# Side-chain changes in a nanobody against the T4 bacteriophage base plate protein

The target is the T4 bacteriophage base plate protein: MRTEATALREVPLAPPPSTTHRTYEFELPIGVYDDEGRLHRHGMLRKMTGRDEAILADPQNQRNGGKLVTELLASCIVGLGELKSTGPSVVAEMYSADRNYLLLRLRGATFGNELQASYKCPSCGHSHEVTEELDALPVRRMPEEESAGEIRIRLEDGYIDNQGVAHHAMVMRLPTGADESAVAPQMRKNASLGKNALLARCLKSLGDVPQHRLNAIGPKLLAELTMTDRRLIDRALNSAAPGVDLIRALECPACGHEFKASLDLSHFLALD

The starting nanobody, numbered sequentially along its chain, is: EVQLVESGGGLVQAGGSLRLSCVASGITLSRFSVAWYRQPPGNERDWVATIERGKPDYADSVKGRFTVSRDNAKNTLYLQMNSLEPEDTATYYCWDDLHRIWGQGTLVTVSS

Backbone model:
């Protein structure tokens, strides 16, 4: 009885010709944990091809940007550490910061690292163009030994519950692709309500408020916070979060006004 | 249809053991964060154990006695409960943080 299953009767389907195109190394700002708790940050991606155009053109993907990014990245990632799969379920659970980093790298690999971006001065209304160098944008990286993905915020005014008790100690996790996909329909209807829904999904704790109550009323709770506290949350997420720094410091060429603007991620997928 | 279904609850003597299961259908159980909670009679729902990014964590009251684990092939979260005490009596709930859904619960009663 022969137990050697020599591959003659086990001819698998030929893999896609993944080696017909150059691959590009990347290192994620945060990384993906496997089932054993090991962190994977290093991987390879390929350029977008015409097959990826179908992903970009799919009406369901166009209606949901989080889903679009998941499908596109899952298609273009060749490998990530020792993970067995980088399919849509893995990519959906990646942190938004890692996904945005990969979009930048995918744009750079496919279309080059120069991007013409237009910025409108908030003071005088003048628009001007800047050539952004995508591979020169700063990247904040998570230390490997840290408890990644949590931001602790001390609210100034706090949330006052139904018993009049103030809760100030907030813990937020960083958003993921699944969060982006889940809130995308609401975000399209009303950006403010979509933002509250996104933050509510990320809210891990607030003082002594029971977890099931946070889950039930999170968006309304966030809508009731003072703008002082909302700015504290935004600042903590922007300043402490790993990822590509998309905030550009600019000076208006017409009036000299100094301002900050965000580089729009939709430019990373533009085909023009 | 998306749901989490717990099973394995029942009546057990103090000092005994029980294994709870939570099977997800309609979704893949999140690799990000999945947890067990319990609601003792007349009390609020308390955190018991979590697997977050592959790492288990436990409430102090159950450390060393309970073990959370998962089987991704079966899309199932488990809670092995050993050295049960009457204070462990509660309805046990499964929670998937990424999908933000609760199971229906399974009752565990520990008699002295």
């Amino acid at each position: 009885m022969r137990t050697e299953a020599t591959a003659l009767r086990e001819v698998p389907l030929a893999p896609p010709p993944s080696t017909t195109h150059r691959t590009y190394e990347f290192e994620l700002p945060i990384g993906v944990y496997d089932d054993e708790g090991r962190l994977h940050r290093h991987g390879m991606l390929r350029k977008m091809t015409g097959r990826d155009e179908a992903i970009l053109a799919d009406p369901q993907n166009q209606r949901n940007g989080g889903k679009l990014v998941t499908e596109l990245l899952a298609s273009c990632i060749v490998g990530l550490g020792e993970l067995k799969s980088t399919g849509p379920s893995v990519v959906a659970e990646m942190y938004s910061a890692d996904r945005n980093y990969l979009l930048l790298r995918l744009r750079g690999a496919t279309f080059g690292n120069e991007l013409q971006a237009s910025y409108k001065c908030p003071s005088c209304g003048h628009s001007h163009e800047v050539t952004e160098e995508l591979d020169a944008l700063p990247v904040r990286r998570m230390p490997e030994e840290e408890s990644a993905g949590e931001i602790r915020i001390r609210l100034e005014d706090g949330y006052i519950d139904n018993q009049g008790v103030a809760h100030h100690a907030m813990v937020m996790r960083l958003p993921t692709g699944a969060d982006e996909s889940a809130v995308a329909p609401q975000m399209r209807k009303n950006a403010s309500l979509g933002k509250n829904a996104l933050l509510a999904r990320c809210l891990k704790s607030l003082g002594d408020v029971p977890q099931h109550r946070l889950n039930a009323i999170g968006p309304k709770l966030l809508a009731e916070l003072t703008m002082t506290d909302r700015r504290l949350i935004d600042r903590a997420l922007n300043s402490a979060a790993p990822g590509v720094d998309l905030i550009r410091a600019l000076e208006c060429p017409a009036c000299g006004h100094e301002f900050k603007a965000s580089l729009d991620l939709s430019h990373f997928l533009a085909l023009d | 249809e998306v749901q989490l279904v717990e099973s394995g609850g029942g009546l057990v003597q103090a000092g005994g053991s029980l294994r709870l299961s939570c099977v997800a259908s309609g979704i893949t159980l999140s690799r990000f964060s999945v947890a067990w909670y319990r609601q003792p009679p007349g009390n609020e729902r308390d955190w018991v154990a979590t697997i977050e990014r592959g790492k288990p964590d436990y409430a102090d009251s159950v450390k060393g006695r309970f073990t959370v684990s998962r089987d991704n092939a079966k899309n199932t979260l488990y809670l092995q409960m050993n050295s049960l005490e009457p204070e462990d009596t509660a309805t046990y709930y499964c929670w998937d943080d990424l999908h933000r859904i609760w199971g229906q619960g399974t009752l565990v009663t520990v008699s002295s």

All structures and changes in binding described here come from computation, and none has been checked by experiment.

1. R31Y, in the binder's CDR1, comes out far behind the starting design in the prediction. R31 forms a salt bridge with the target's D35, and its backbone hydrogen-bonds to the target's E93. The tyrosine variant has no reliable pose to inspect, but losing a positive charge beside an acidic loop is a plausible cause. The starting design remains the reference, the best design so far.

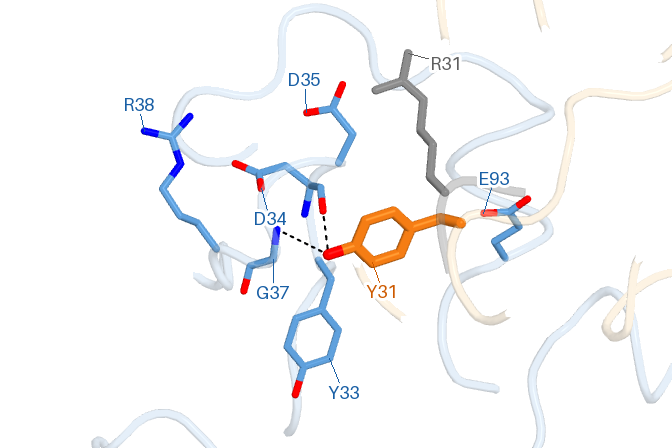
R31Y near target residues D35 and E93, with the old side chain in gray, the new one in orange and the target's residues in blue. Only one of the repeated predictions is pictured each time, with dashes for its possible hydrogen bonds; the text follows the consensus of the predictions, so the two can differ.

2. R53Y, in CDR2, makes a much poorer predicted binder. The arginine rests against the target's Y33 and A148 and hydrogen-bonds to the backbone of A148. With tyrosine, the complex cannot be modelled with confidence. A long, rigid ring may be hard to fit where a flexible chain lay.

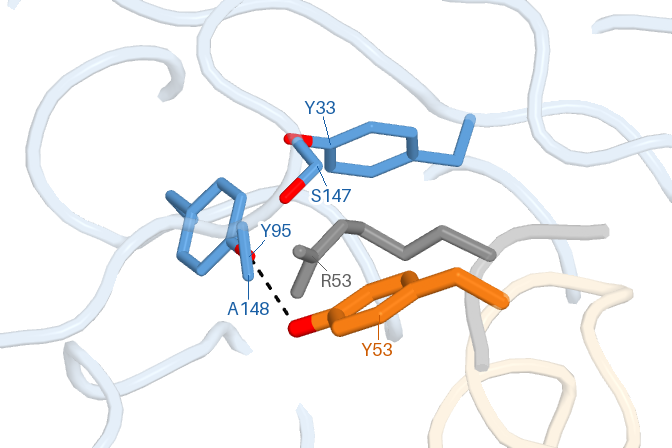
R53Y with target residues Y33, Y95 and A148.

3. With L98D, in CDR3, the design falls far behind in the prediction. L98 lies against the target's E93, T176 and A178, while its backbone hydrogen-bonds to the target's R201. No dependable pose emerges for aspartate, which would probably bring a negative charge into a partly covered spot near the already negative E93.

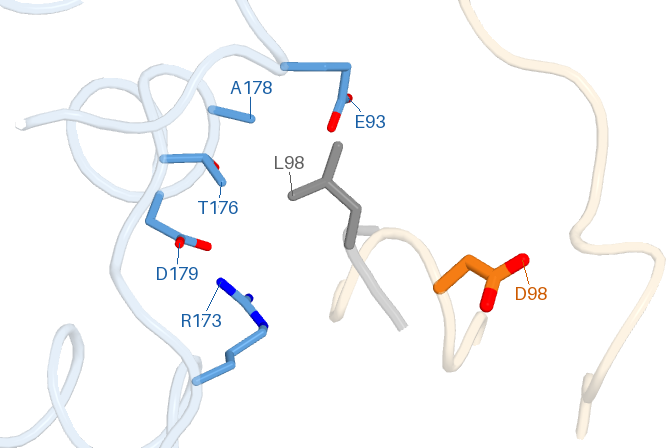
L98D with target residues E93, T176, A178 and D179.

4. R53H gives a better predicted binder. Histidine gives up the arginine's contacts with the target's A148, but keeps the packing on Y33 and adds a hydrogen bond to Y95. A compact ring with polar nitrogens seems well suited to these two target tyrosines. The design with H53 becomes the reference.

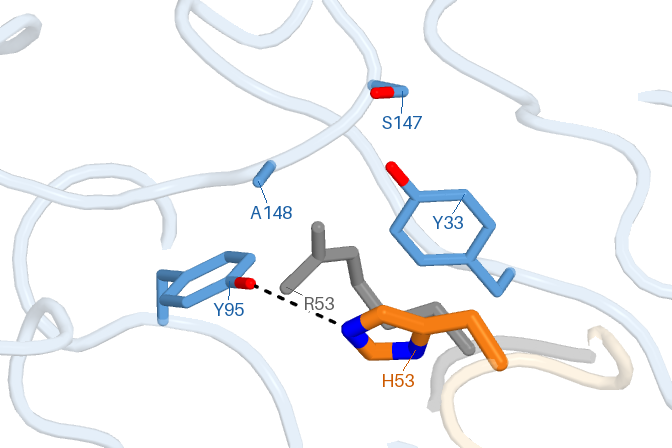
R53H with target residues Y33, Y95 and A148.

5. R100A, in CDR3, lands far behind the new reference in the prediction. Here the binder's R100 packs against the target's R201, a contact that alanine is probably too short to maintain. The variant's placement is too uncertain to confirm that.

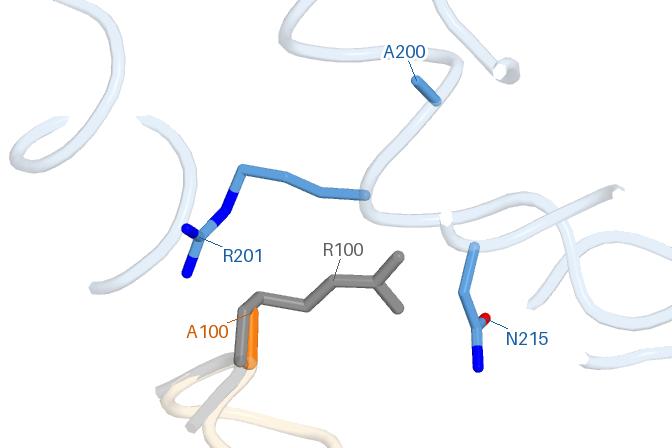
R100A with target residues A200, R201 and N215.

6. H53V is a far poorer predicted binder. H53 touches the target's Y33 and hydrogen-bonds to its Y95, whereas valine yields no trustworthy pose. Its short, branched side chain has neither a flat face nor a polar atom, so it may serve neither tyrosine well.

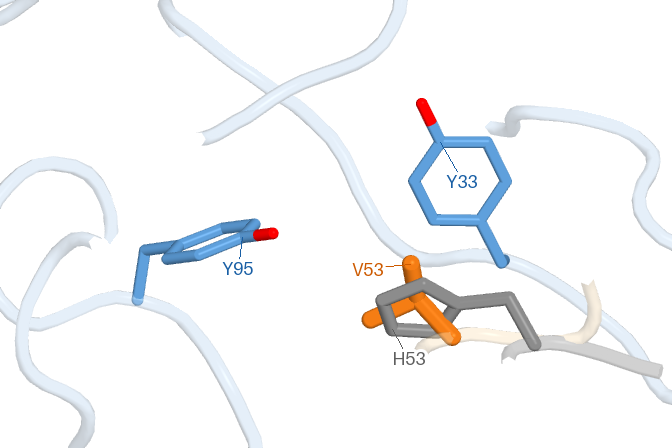
H53V with target residues Y33 and Y95.

7. L98F puts the design well behind in the prediction, by a large margin. The leucine's place against the target's E93, T176 and A178 has no clear counterpart in the variant, whose binding mode is uncertain. Phenylalanine is just as nonpolar but bulkier, which suggests that space here is limited.

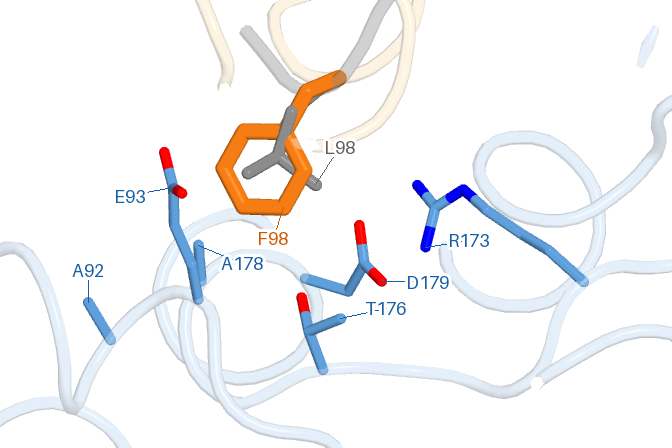
L98F with target residues E93, R173, T176 and A178.

8. H53W also comes out far behind in the prediction. Tryptophan could in principle imitate histidine's packing on the target's Y33 and hydrogen bond to Y95, yet no convincing pose is found. Taken with the tyrosine result, this hints that large rings do not fit at binder position 53.

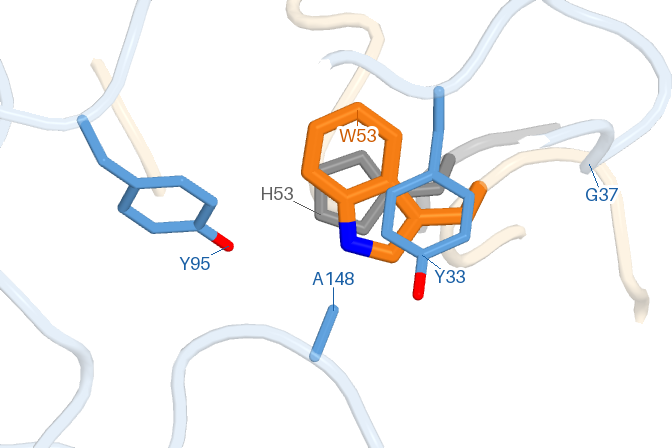
H53W with target residues Y33, G37, Y95 and A148.

9. R100M produces a much poorer predicted binder. Methionine still lies against the target's R201, as arginine does, and the binder's H53 even gains a backbone-to-backbone hydrogen bond with the target's G37. These contacts do not explain the drop, though it suggests that arginine offers more than a long chain to pack with.

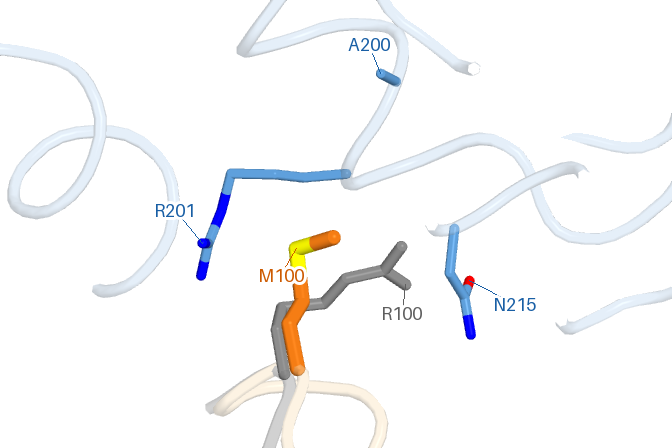
R100M with target residues A200, R201 and N215.

10. F32H, in CDR1, comes out ahead in the prediction. In the reference, F32 packs against the target's Y95 and R173. Histidine keeps Y95, trades R173 for E93 and T176, and hydrogen-bonds to the backbone of E93. The likely advantage is a ring that can both pack and satisfy a polar group on the target. The reference now carries H32 and H53.

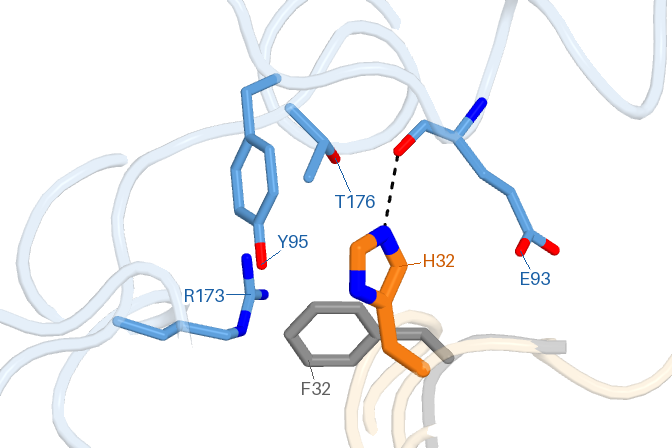
F32H with target residues E93, Y95, R173 and T176.

11. G54Y, in CDR2, is a poorer predicted binder. The glycine only grazes the target's D35 and G37, while tyrosine packs against both, and the binder's H53 recovers a hydrogen bond to the target's Y95 that the current reference lacks. The added contacts leave the result unexplained. One possibility is that the CDR2 loop benefits from the backbone freedom of glycine.

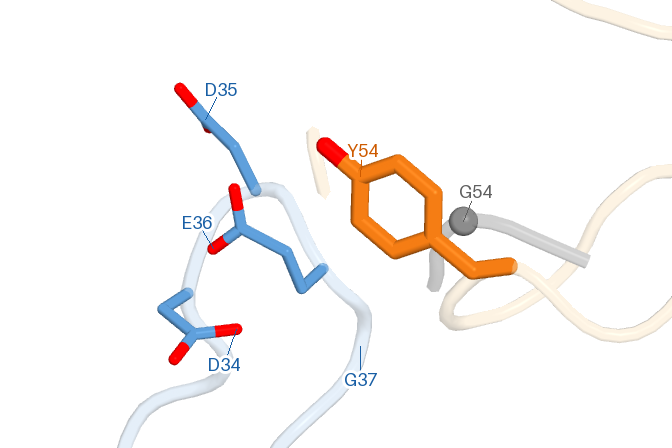
G54Y with target residues D35, E36 and G37.

12. R31Y, now made alongside the two histidines, again falls far behind in the prediction. R31 still has its salt bridge to the target's D35 and its backbone hydrogen bond to E93, and the tyrosine variant again cannot be placed reliably. The neighboring H32 does not appear to make the arginine dispensable.

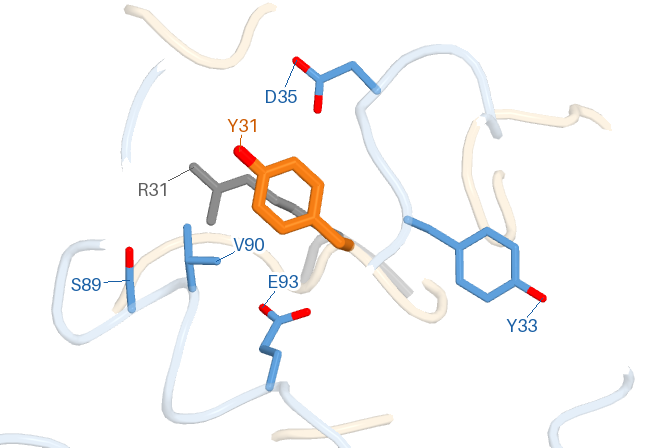
R31Y with target residues Y33, D35, S89 and E93.

13. R100L yields a poorer predicted binder. In this reference, R100 packs on the target's R201 and N215 and hydrogen-bonds to both the side chain and backbone of N215. Leucine retains only the R201 contact, and the salt bridge between the binder's D97 and the target's R173 disappears too. Alanine, methionine and leucine all lack arginine's polar tip, which may be why none matches it.

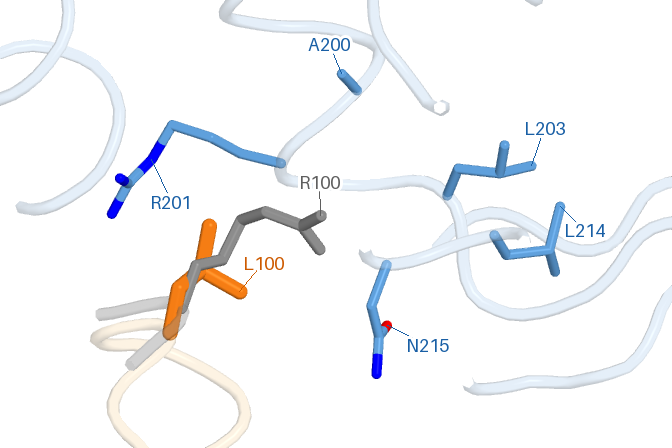
R100L with target residues R201, L214 and N215.

14. R31F leaves the design far behind in the prediction. Phenylalanine preserves the backbone hydrogen bond to the target's E93 and rests against D35, but it cannot form the salt bridge. Together with both tyrosine trials, this points to charge pairing with D35 as something aromatic packing cannot replace.

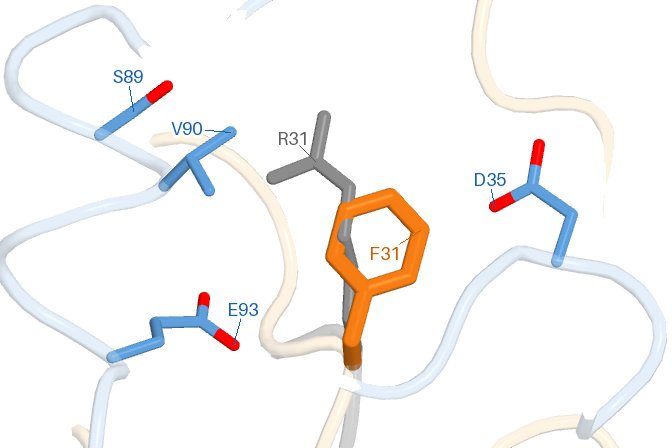
R31F with target residues D35, S89, V90 and E93.

15. L98V makes a better predicted binder. Valine keeps the backbone hydrogen bond to the target's R201 but loses leucine's packing on E93, T176 and A178. Meanwhile, the binder's S30 gains a hydrogen bond to E93, and its H32 leaves the target's T176 and picks up Y33. A smaller, uncharged residue may let CDR1 settle more favorably, consistent with the results for bulky phenylalanine and charged aspartate. V98 joins H32 and H53 in the reference.

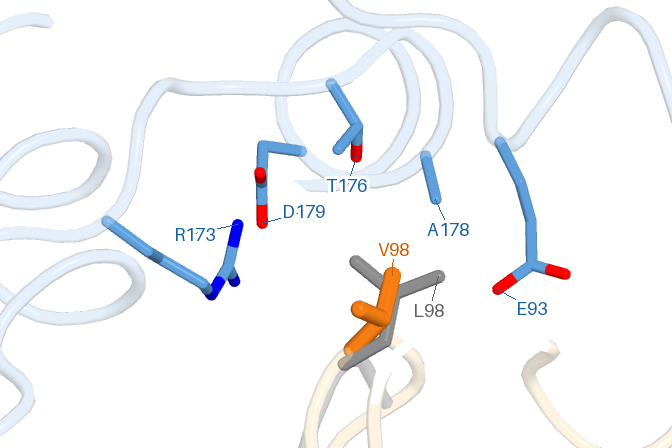
L98V with target residues E93, T176 and A178.

16. E52R, in CDR2, comes out far behind in the prediction. E52 forms a salt bridge with the target's K204 while sitting near the like-charged E150. Arginine reverses this, pairing with E150 and approaching K204, and adds hydrogen bonds to the target's S147 and the backbone of A148. The binder's H53 regains its bond to Y95, while H32 loses contact with Y33. The contacts alone do not settle the cause, but pairing with K204 may be the more valuable arrangement.

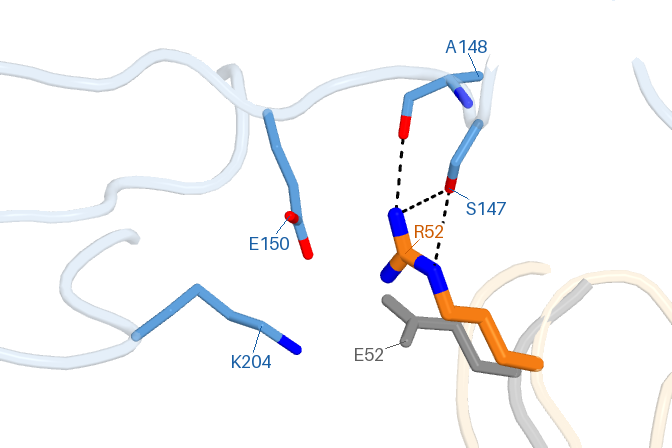
E52R with target residues S147, A148, E150 and K204.

17. S30H, in CDR1, is a much poorer predicted binder. S30 hydrogen-bonds to the target's E93, and with histidine the model finds no secure placement. Although histidine can also donate a hydrogen bond, its ring may be too large for the space the serine hydroxyl occupies.

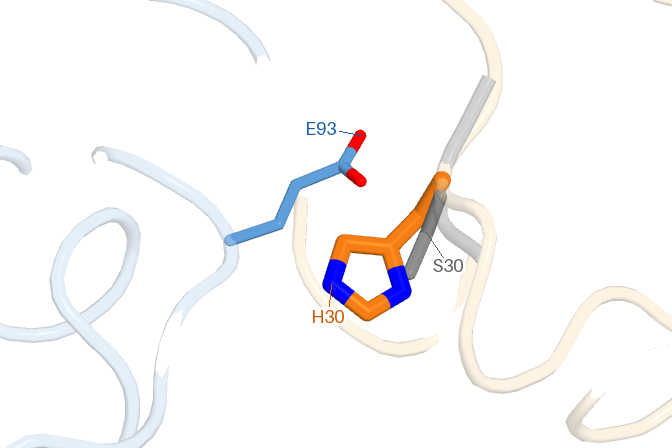
S30H with target residue E93.

The best design is the reference from trial 15, carrying F32H, R53H and L98V. It is a far better predicted binder than the starting nanobody, and its interface is modelled with confidence.

Its sequence is: EVQLVESGGGLVQAGGSLRLSCVASGITLSRHSVAWYRQPPGNERDWVATIEHGKPDYADSVKGRFTVSRDNAKNTLYLQMNSLEPEDTATYYCWDDVHRIWGQGTLVTVSS

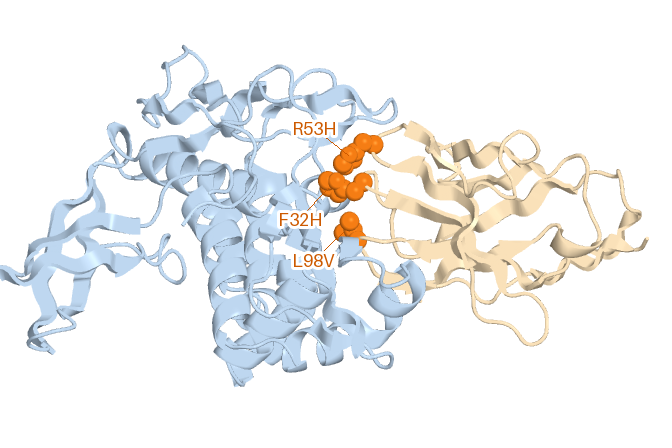
The whole final complex, with the target in pale blue, the binder in pale orange and the side chains that differ from the start as orange spheres.

Against this target, the predictions favor a CDR1 that combines charge pairing with compact polar side chains. That means arginine at binder position 31 for the target's D35, a small serine at 30 for E93, and histidine at 32 to pack among Y33, E93 and Y95 while hydrogen-bonding to the E93 backbone. In CDR2, they favor glutamate at 52 opposite the target's K204, histidine at 53 against Y33, and glycine over tyrosine at 54.

In CDR3, the preferred residues are a small, nonpolar valine at 98, whose backbone bonds to the target's R201, and arginine at 100, which reaches the backbone of N215 despite lying near the positive R201. The final model also pairs the binder's D97 with the target's R173, W95 with N215, H99 with E93, and framework residues N72 and E44 with D35 and H212, although no trial varies those positions.

The predictions argue against large aromatic rings at binder positions 31, 53, 54 and 98, histidine at 30, valine at 53, aspartate at 98, charge reversal at 52 and nonpolar replacements at 100. Extra contacts alone are a poor guide here: what the models favor is modest size and well-placed polar groups.